Scientist: The target is bL21c, a protein of the large subunit of the chloroplast ribosome, and the binder is a nanobody.

Target sequence: MKYAIVEISGRQFWIETGKYYDLNRIPTELEKEIILNRVLLANNDGEILIGKPYLDSVKVKGKILEHLRGRKTIVYKMRPKKKTRKKQGHRQDLTRVLIEEIKIN

Starting nanobody: QVQLQESGGGLVQPGGSLRLSCAASGFPSDEIASSWVRQAPGEGREWVSSIMWRNGEPYYADSVKGRFTIARDNVKNTLYLLMDSLKSDDTAVYYCARLYLRRGDYKLSWGQGTQVTVSS

Where does the nanobody sit?

Colleague: On a set of target strands, where hydrophobic Trp14, Leu40, Leu41 and Ile48 lie alongside polar Glu7, Arg11 and Gln12. The nanobody's CDR2 loop and framework Trp47 gather around Trp14, CDR1 touches Gln12, and CDR3 reaches Glu7, Gln12 and the leucines. Numbering is sequential along each chain and follows no antibody scheme. All structures and outcomes here are computed predictions, with nothing measured experimentally.

Scientist: Take the starting nanobody as the baseline. What do Tyr59Phe and Leu108Phe do together?

Colleague: Tyr59 in CDR2 rests on target Trp14, while Leu108 in CDR3 only grazes target Leu41, Ile48 and Ile50. The mutant ranks far better and becomes the baseline. Phe59 stays on Trp14, and Phe108 settles against Leu41 and Ile50. Binder Trp47 gains hydrogen bonds to target Tyr3 and the Gly46 backbone, plus contact with Ile48, though binder Leu99 loses Leu41 and Trp110 loses Ile48. The ring at 108 probably fills the hydrophobic patch better, but neither mutation is tested alone.

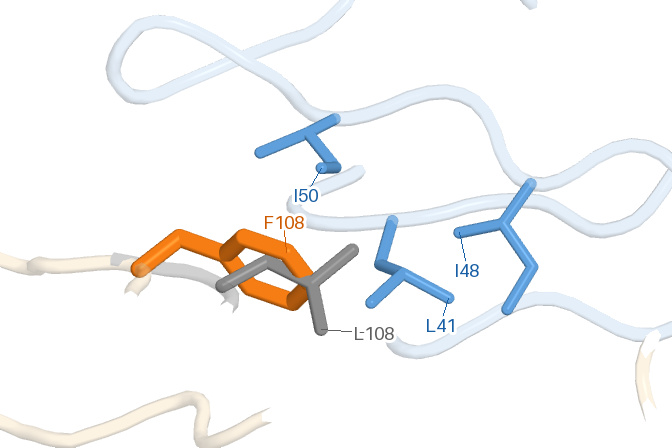
Leu108Phe beside target Leu41, Ile48 and Ile50, with the old side chain gray, the new one orange and target residues blue. These views use one predicted model apiece and draw its polar contacts as dashes; the text counts only contacts that most of the models share.

Scientist: With both carried forward, what about Arg54Leu and Leu99Val?

Colleague: Arg54 in CDR2 sits near the like charge of target Arg11, and Leu99 in CDR3 lies against target Ile5 and Leu40. The predicted effect is strongly negative. No reliable pose emerges, so I can only infer that the shorter valine loses packing worth more than any relief from repulsion.

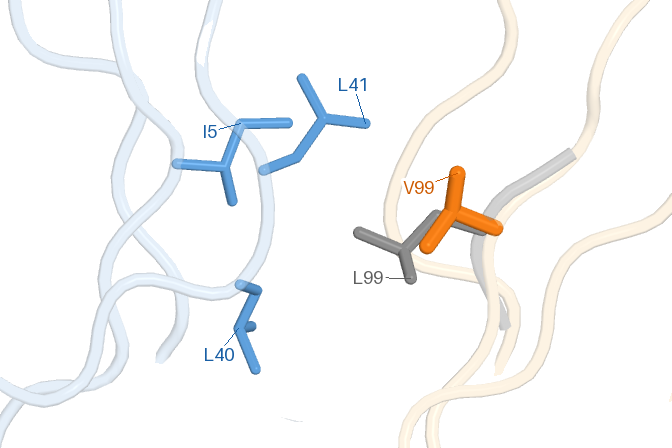
Leu99Val, overlaid on the earlier design's pose, with target Ile5, Leu40 and Leu41.

Scientist: How do Phe59Tyr and Tyr106Phe fare?

Colleague: Phe59 contacts target Trp14. Tyr106 in CDR3 hydrogen-bonds to target Glu7 and Gln12 and leans on Leu40 and Pro53. This pair ranks far worse. Tyr59 still meets Trp14 and Phe106 keeps most of its packing, but both hydrogen bonds go with the hydroxyl, which is the likely cost.

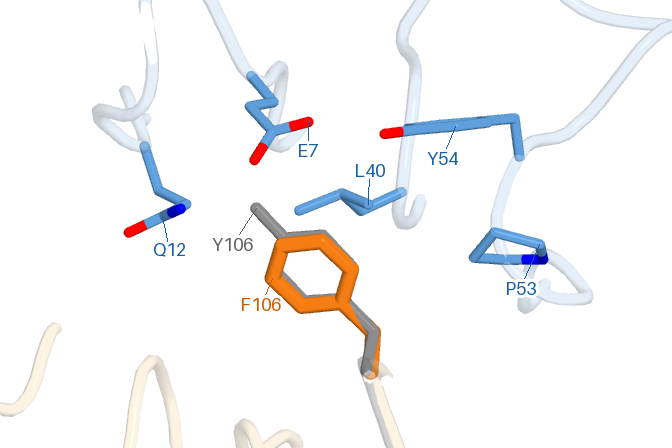
Tyr106Phe among target Glu7, Gln12, Leu40 and Pro53.

Scientist: And Met52Trp with Phe59Asn?

Colleague: Both original CDR2 residues press against target Trp14. The mutant underperforms badly in silico. The nanobody adopts a different pose, with Trp52 on target Glu66, Leu68 and Arg96, and Asn59 touching Leu68 and hydrogen-bonding to the Arg69 backbone. Added bulk and a lost ring may together spoil the fit around Trp14.

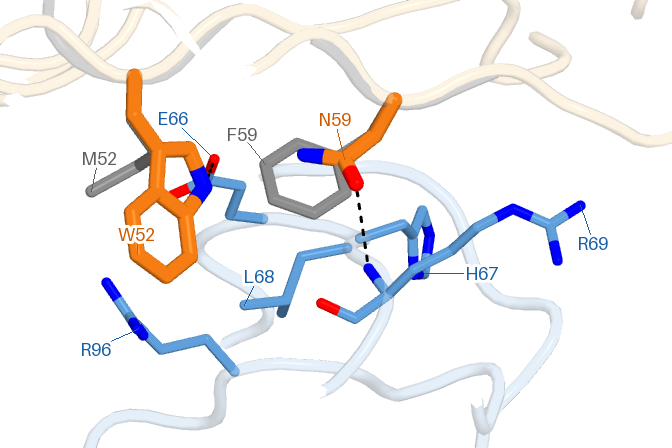
Met52Trp and Phe59Asn near target Glu66, Leu68, Arg69 and Arg96, with the old binder overlaid on the new pose.

Scientist: Suppose we combine Leu99Trp and Phe108Leu.

Colleague: Leu99 covers target Ile5 and Leu40, and Phe108 covers target Leu41 and Ile50. The combination is computed to be highly unfavorable, and its placement is uncertain. Leucine made only slight contact from 108 before, and tryptophan may be too large at 99.

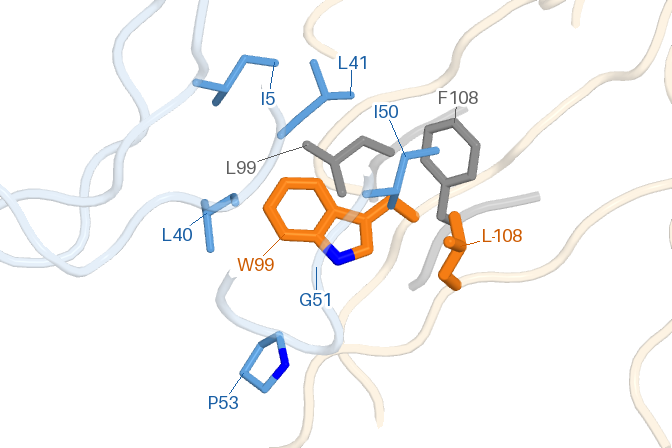
Leu99Trp and Phe108Leu with target Ile5, Leu40, Leu41 and Ile50.

Scientist: What happens with Phe59Tyr and Phe108Asp?

Colleague: The ring at 59 meets target Trp14, and the one at 108 meets target Leu41 and Ile50. The mutant ranks far below the baseline, with no dependable pose. Aspartate is the likelier culprit, since burying a charge against hydrocarbon side chains strips away its water without supplying a partner.

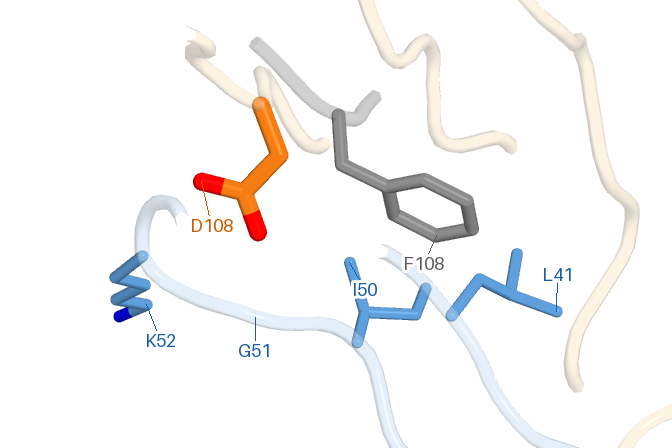
Phe108Asp beside target Leu41, Ile50, Gly51 and Lys52.

Scientist: What about Arg54Ser with Leu99Tyr?

Colleague: Arg54 neighbors target Arg11, while Leu99 touches target Ile5 and Leu40. The predicted effect is large and negative. Ser54 has no stable contact, and Tyr99 keeps Leu40 but loses Ile5, although binder Trp47 picks up target Asn43. A flat ring may fit this spot less well than a branched leucine.

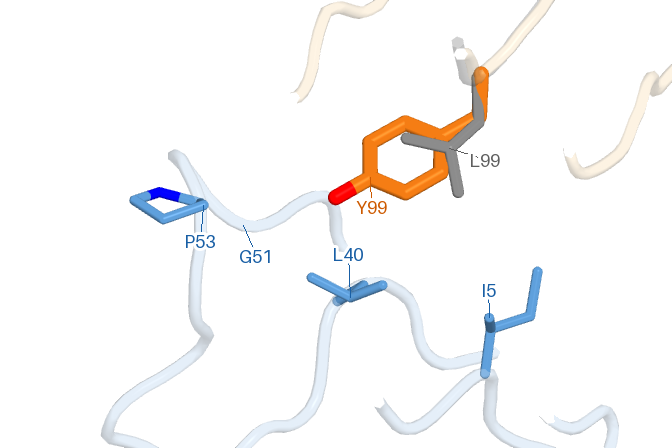
Leu99Tyr with target Ile5, Leu40, Gly51 and Pro53.

Scientist: And two CDR3 mutations, Leu101Arg and Phe108Glu?

Colleague: Leu101 has no lasting contact with the target, whereas Phe108 sits on its Leu41 and Ile50. In silico, the mutant underperforms by a wide margin. It cannot be placed with confidence. A carboxylate on the hydrophobic patch is again a plausible cause, though the arginine may contribute.

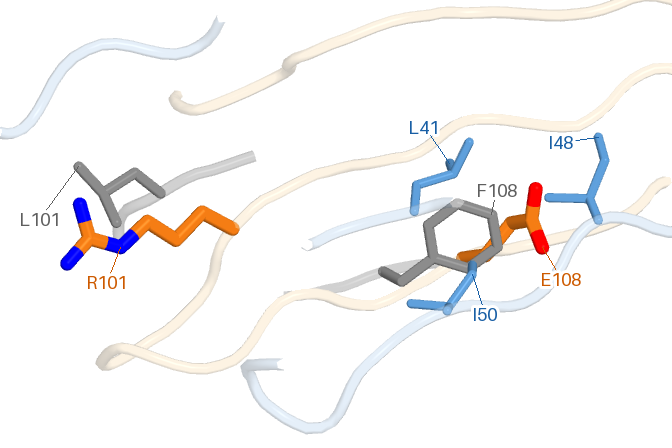
Phe108Glu and Leu101Arg with target Leu41, Ile48 and Ile50.

Scientist: How does Phe59Met with Tyr106Arg compare?

Colleague: Phe59 lies against target Trp14, and Tyr106 links target Glu7 and Gln12 while touching Leu40 and Pro53. It ranks much worse, and the pose is unresolved. Arginine could in principle pair with Glu7, but it probably cannot replace a rigid ring tipped with a hydroxyl. The ring at 59 is lost as well.

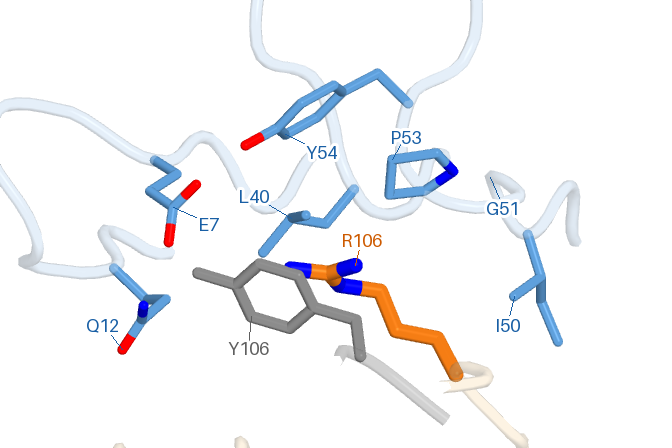
Tyr106Arg among target Glu7, Gln12, Leu40 and Pro53.

Scientist: What do Ile32Ala and Leu99Val do?

Colleague: Ile32 in CDR1 touches target Gln12, and Leu99 reaches target Ile5 and Leu40. Shortening both is computed to be very unfavorable. There is no trustworthy pose to inspect, but the smaller side chains may leave gaps.

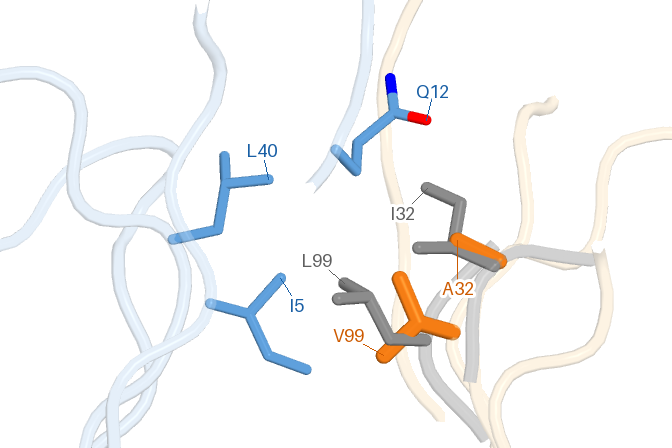
Leu99Val and Ile32Ala, overlaid on the earlier design's pose, with target Ile5, Gln12 and Leu40.

Scientist: And Ile32Ser with Met52Trp?

Colleague: Ile32 rests on target Gln12, and Met52 on target Trp14. This mutant ranks far worse. The pose changes, leaving Ser32 brushing Trp14 and Trp52 spread over target Met1, Tyr3, Trp14 and Glu16. Both mutants with Trp52 shift, which suggests that the original arrangement has no room for it.

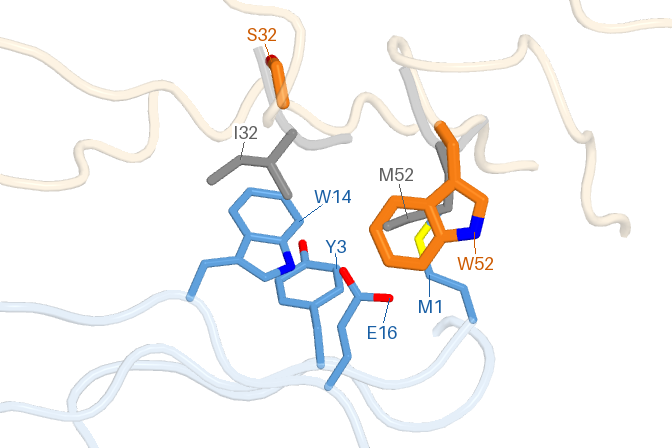
Met52Trp and Ile32Ser near target Met1, Tyr3, Trp14 and Glu16, with the old binder overlaid on the new pose.

Scientist: What about Ala33Val with Arg102Asp?

Colleague: Ala33 in CDR1 just reaches target Ile5, and Arg102 in CDR3 has no regular partner on the target. The mutant outperforms the baseline in silico and replaces it. Val33 fits against target Ile5 and Trp14, while Asp102 remains unengaged. Valine's two extra methyl groups plausibly fill a gap, though the charge reversal could also matter.

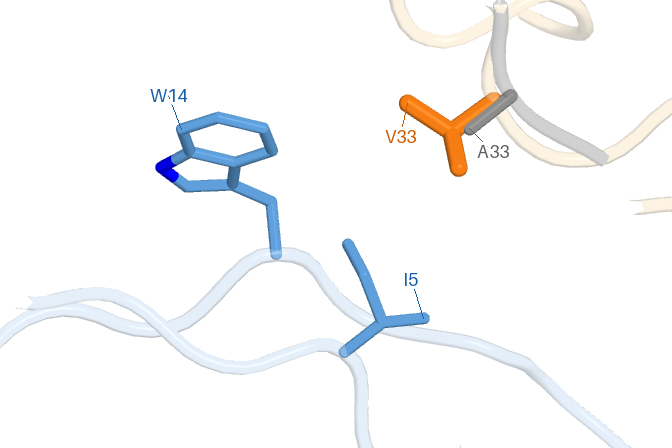
Ala33Val beside target Ile5 and Trp14.

Scientist: Keeping those two as well, what do Arg54Ile and Tyr106Phe do?

Colleague: Arg54 is still near target Arg11, and Tyr106 still hydrogen-bonds to target Glu7 and Gln12. The predicted effect is sharply negative. Ile54 finds no steady partner. Phe106 touches all the same residues as the tyrosine but forms neither hydrogen bond, which again points to the hydroxyl.

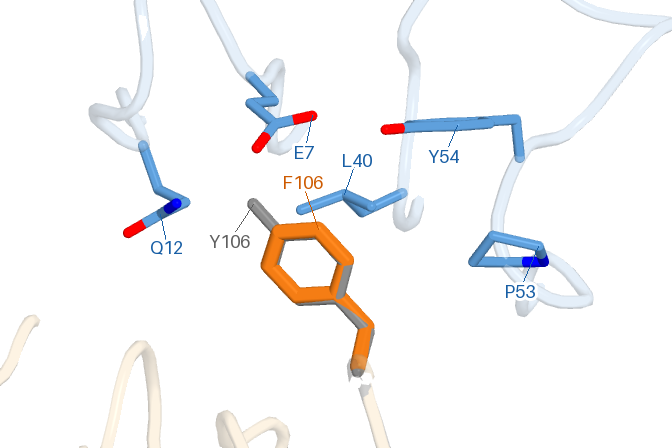
Tyr106Phe with target Glu7, Gln12, Leu40 and Pro53.

Scientist: How about Ile32Tyr and Ser50Leu?

Colleague: Ile32 contacts target Gln12, and the small Ser50 of CDR2 tucks against target Trp14. The pair ranks far worse and yields no convincing pose. Both mutations add bulk, so crowding at either position is a reasonable guess.

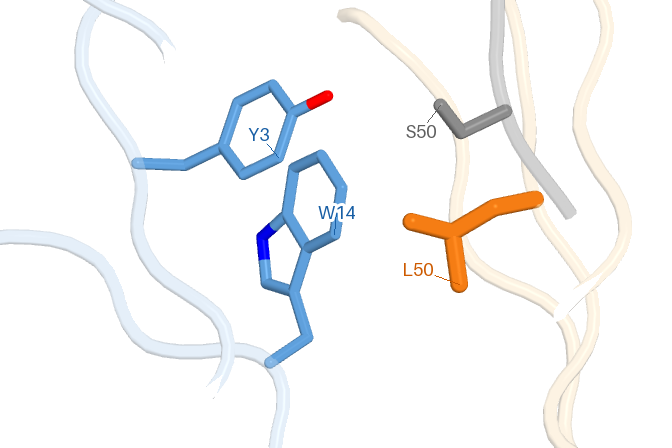
Ser50Leu beside target Tyr3 and Trp14.

Scientist: And Ser50Thr with Leu101Asn?

Colleague: Ser50 lies against target Trp14, and in this baseline Leu101 skims target Gln12. The mutant is computed to be strongly unfavorable. Thr50 keeps Trp14 and adds a hydrogen bond to target Tyr3, but Asn101 holds no contact and binder Val33 loses Trp14. Even one added methyl group may disturb the packing, though these modest changes do not fully explain so large a drop.

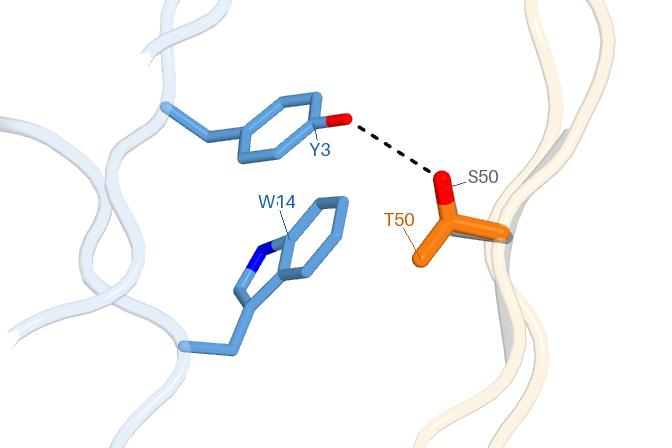
Ser50Thr beside target Tyr3 and Trp14.

Scientist: What comes of Phe59Met with Tyr106Trp?

Colleague: Phe59 sits on target Trp14, and Tyr106 spans target Glu7, Gln12, Leu40 and Pro53. This one greatly underperforms in silico. Trp106 touches only Gln12 and Leu40, without hydrogen bonds. Met59 contacts target Lys2, Tyr3, Trp14 and Glu16, and binder Ser50 gains a hydrogen bond to Tyr3. However, binder Trp47 loses its own bond to Tyr3 and its contacts with target Met1 and Trp14, and binder Glu57 approaches the like charge of Glu16. The new contacts apparently cannot repay those losses.

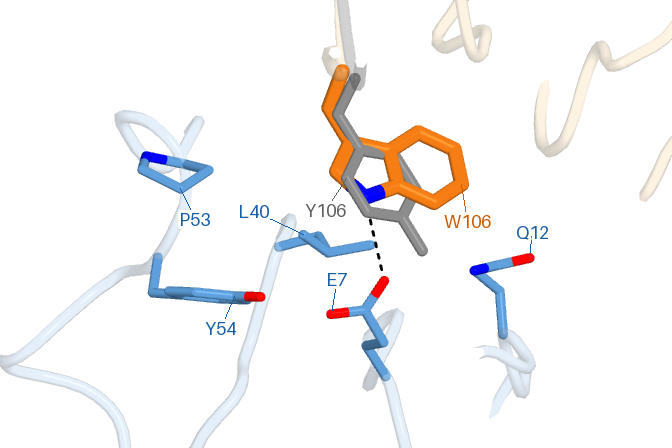
Tyr106Trp among target Glu7, Gln12, Leu40 and Pro53.

Scientist: What about Arg54Ser with Phe59Tyr?

Colleague: Arg54 lies close to target Arg11, and Phe59 against target Trp14. The predicted effect is roughly neutral, so the baseline stays. Ser54 makes no consistent contact, and Tyr59 keeps Trp14. Both mutations seem tolerated, which suggests that their earlier partners, Leu99Tyr, Tyr106Phe and Phe108Asp, caused those drops.

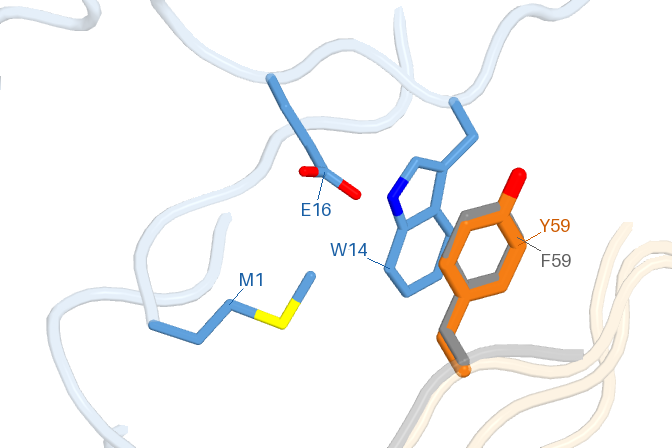
Phe59Tyr with target Met1, Trp14 and Glu16.

Scientist: And Arg54Tyr with Phe59Tyr?

Colleague: The old neighbors are again target Arg11 and Trp14. The mutant ranks about level with the baseline and is not kept. Tyr54 lightly brushes Arg11, and Tyr59 remains on Trp14. Removing the like charge appears to gain little.

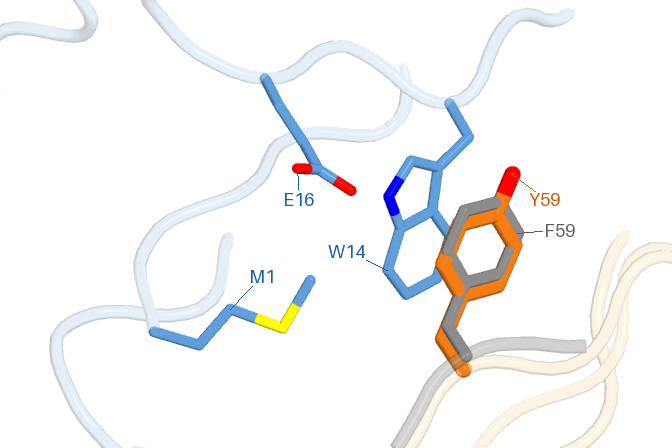
Phe59Tyr beside target Met1, Trp14 and Glu16.

Scientist: How do Phe59Leu and Tyr106Arg fare?

Colleague: Phe59 covers target Trp14, while Tyr106 bonds to target Glu7 and Gln12 and rests on Leu40 and Pro53. The pair is computed to be far less favorable, with no well-defined pose. As with the other Arg106 mutant, the lost tyrosine is a likely cause, but its effect cannot be separated from losing the ring at 59.

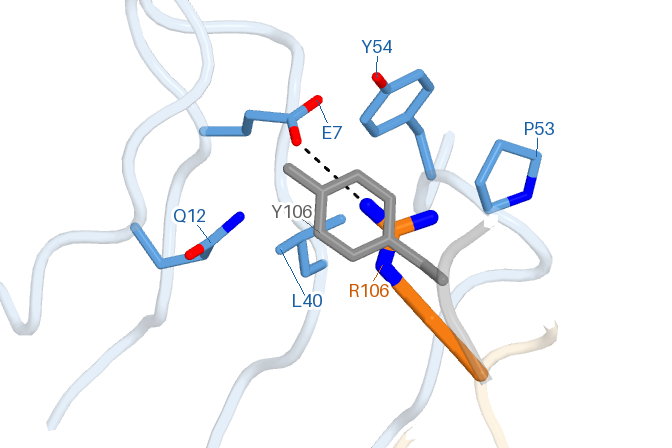
Tyr106Arg with target Glu7, Gln12, Leu40 and Pro53.

Scientist: Which design is best overall?

Colleague: The one carrying Ala33Val, Tyr59Phe, Arg102Asp and Leu108Phe. It ranks far better than the start, and its interface is predicted with confidence.

Final nanobody: QVQLQESGGGLVQPGGSLRLSCAASGFPSDEIVSSWVRQAPGEGREWVSSIMWRNGEPFYADSVKGRFTIARDNVKNTLYLLMDSLKSDDTAVYYCARLYLDRGDYKFSWGQGTQVTVSS

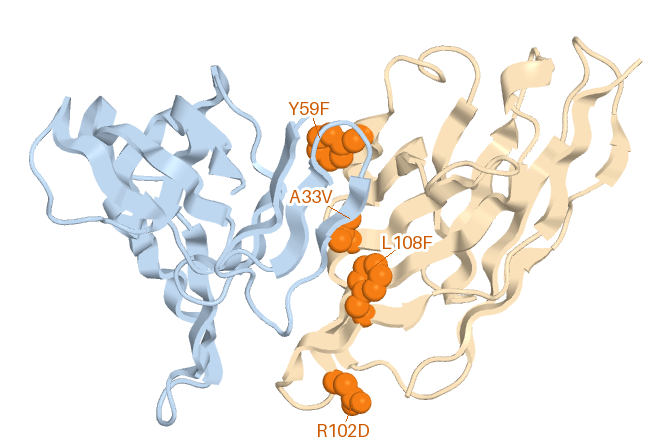
The whole final complex, with the target pale blue, the binder pale orange and side chains that differ from the start as orange spheres.

Scientist: So what does this target want from a binder?

Colleague: The mutations all come in pairs, so preferences at single positions are inferences. In CDR3, the predictions favor tyrosine at 106, with its hydroxyl bonded to target Glu7 and Gln12, phenylalanine at 108 over target Leu41 and Ile50, and leucine at 99 against target Leu40. Around target Trp14, they favor a snug binder shell of Val33, a small Ser50, a flexible Met52 and either phenylalanine or tyrosine at 59. Framework Trp47, never mutated, completes that shell and hydrogen-bonds to target Tyr3 and Gly46. Binder Ile32 also seems worth keeping on target Gln12, whereas position 54 appears to accept arginine, serine or tyrosine.

The predictions argue against a negative charge at 108, any tested replacement of Tyr106, extra bulk at 50 or 52, and a shorter or aromatic side chain at 99. They favor modestly larger hydrophobic residues where the binder barely reaches a hydrophobic surface, with the existing close packing and hydrogen bonds left intact.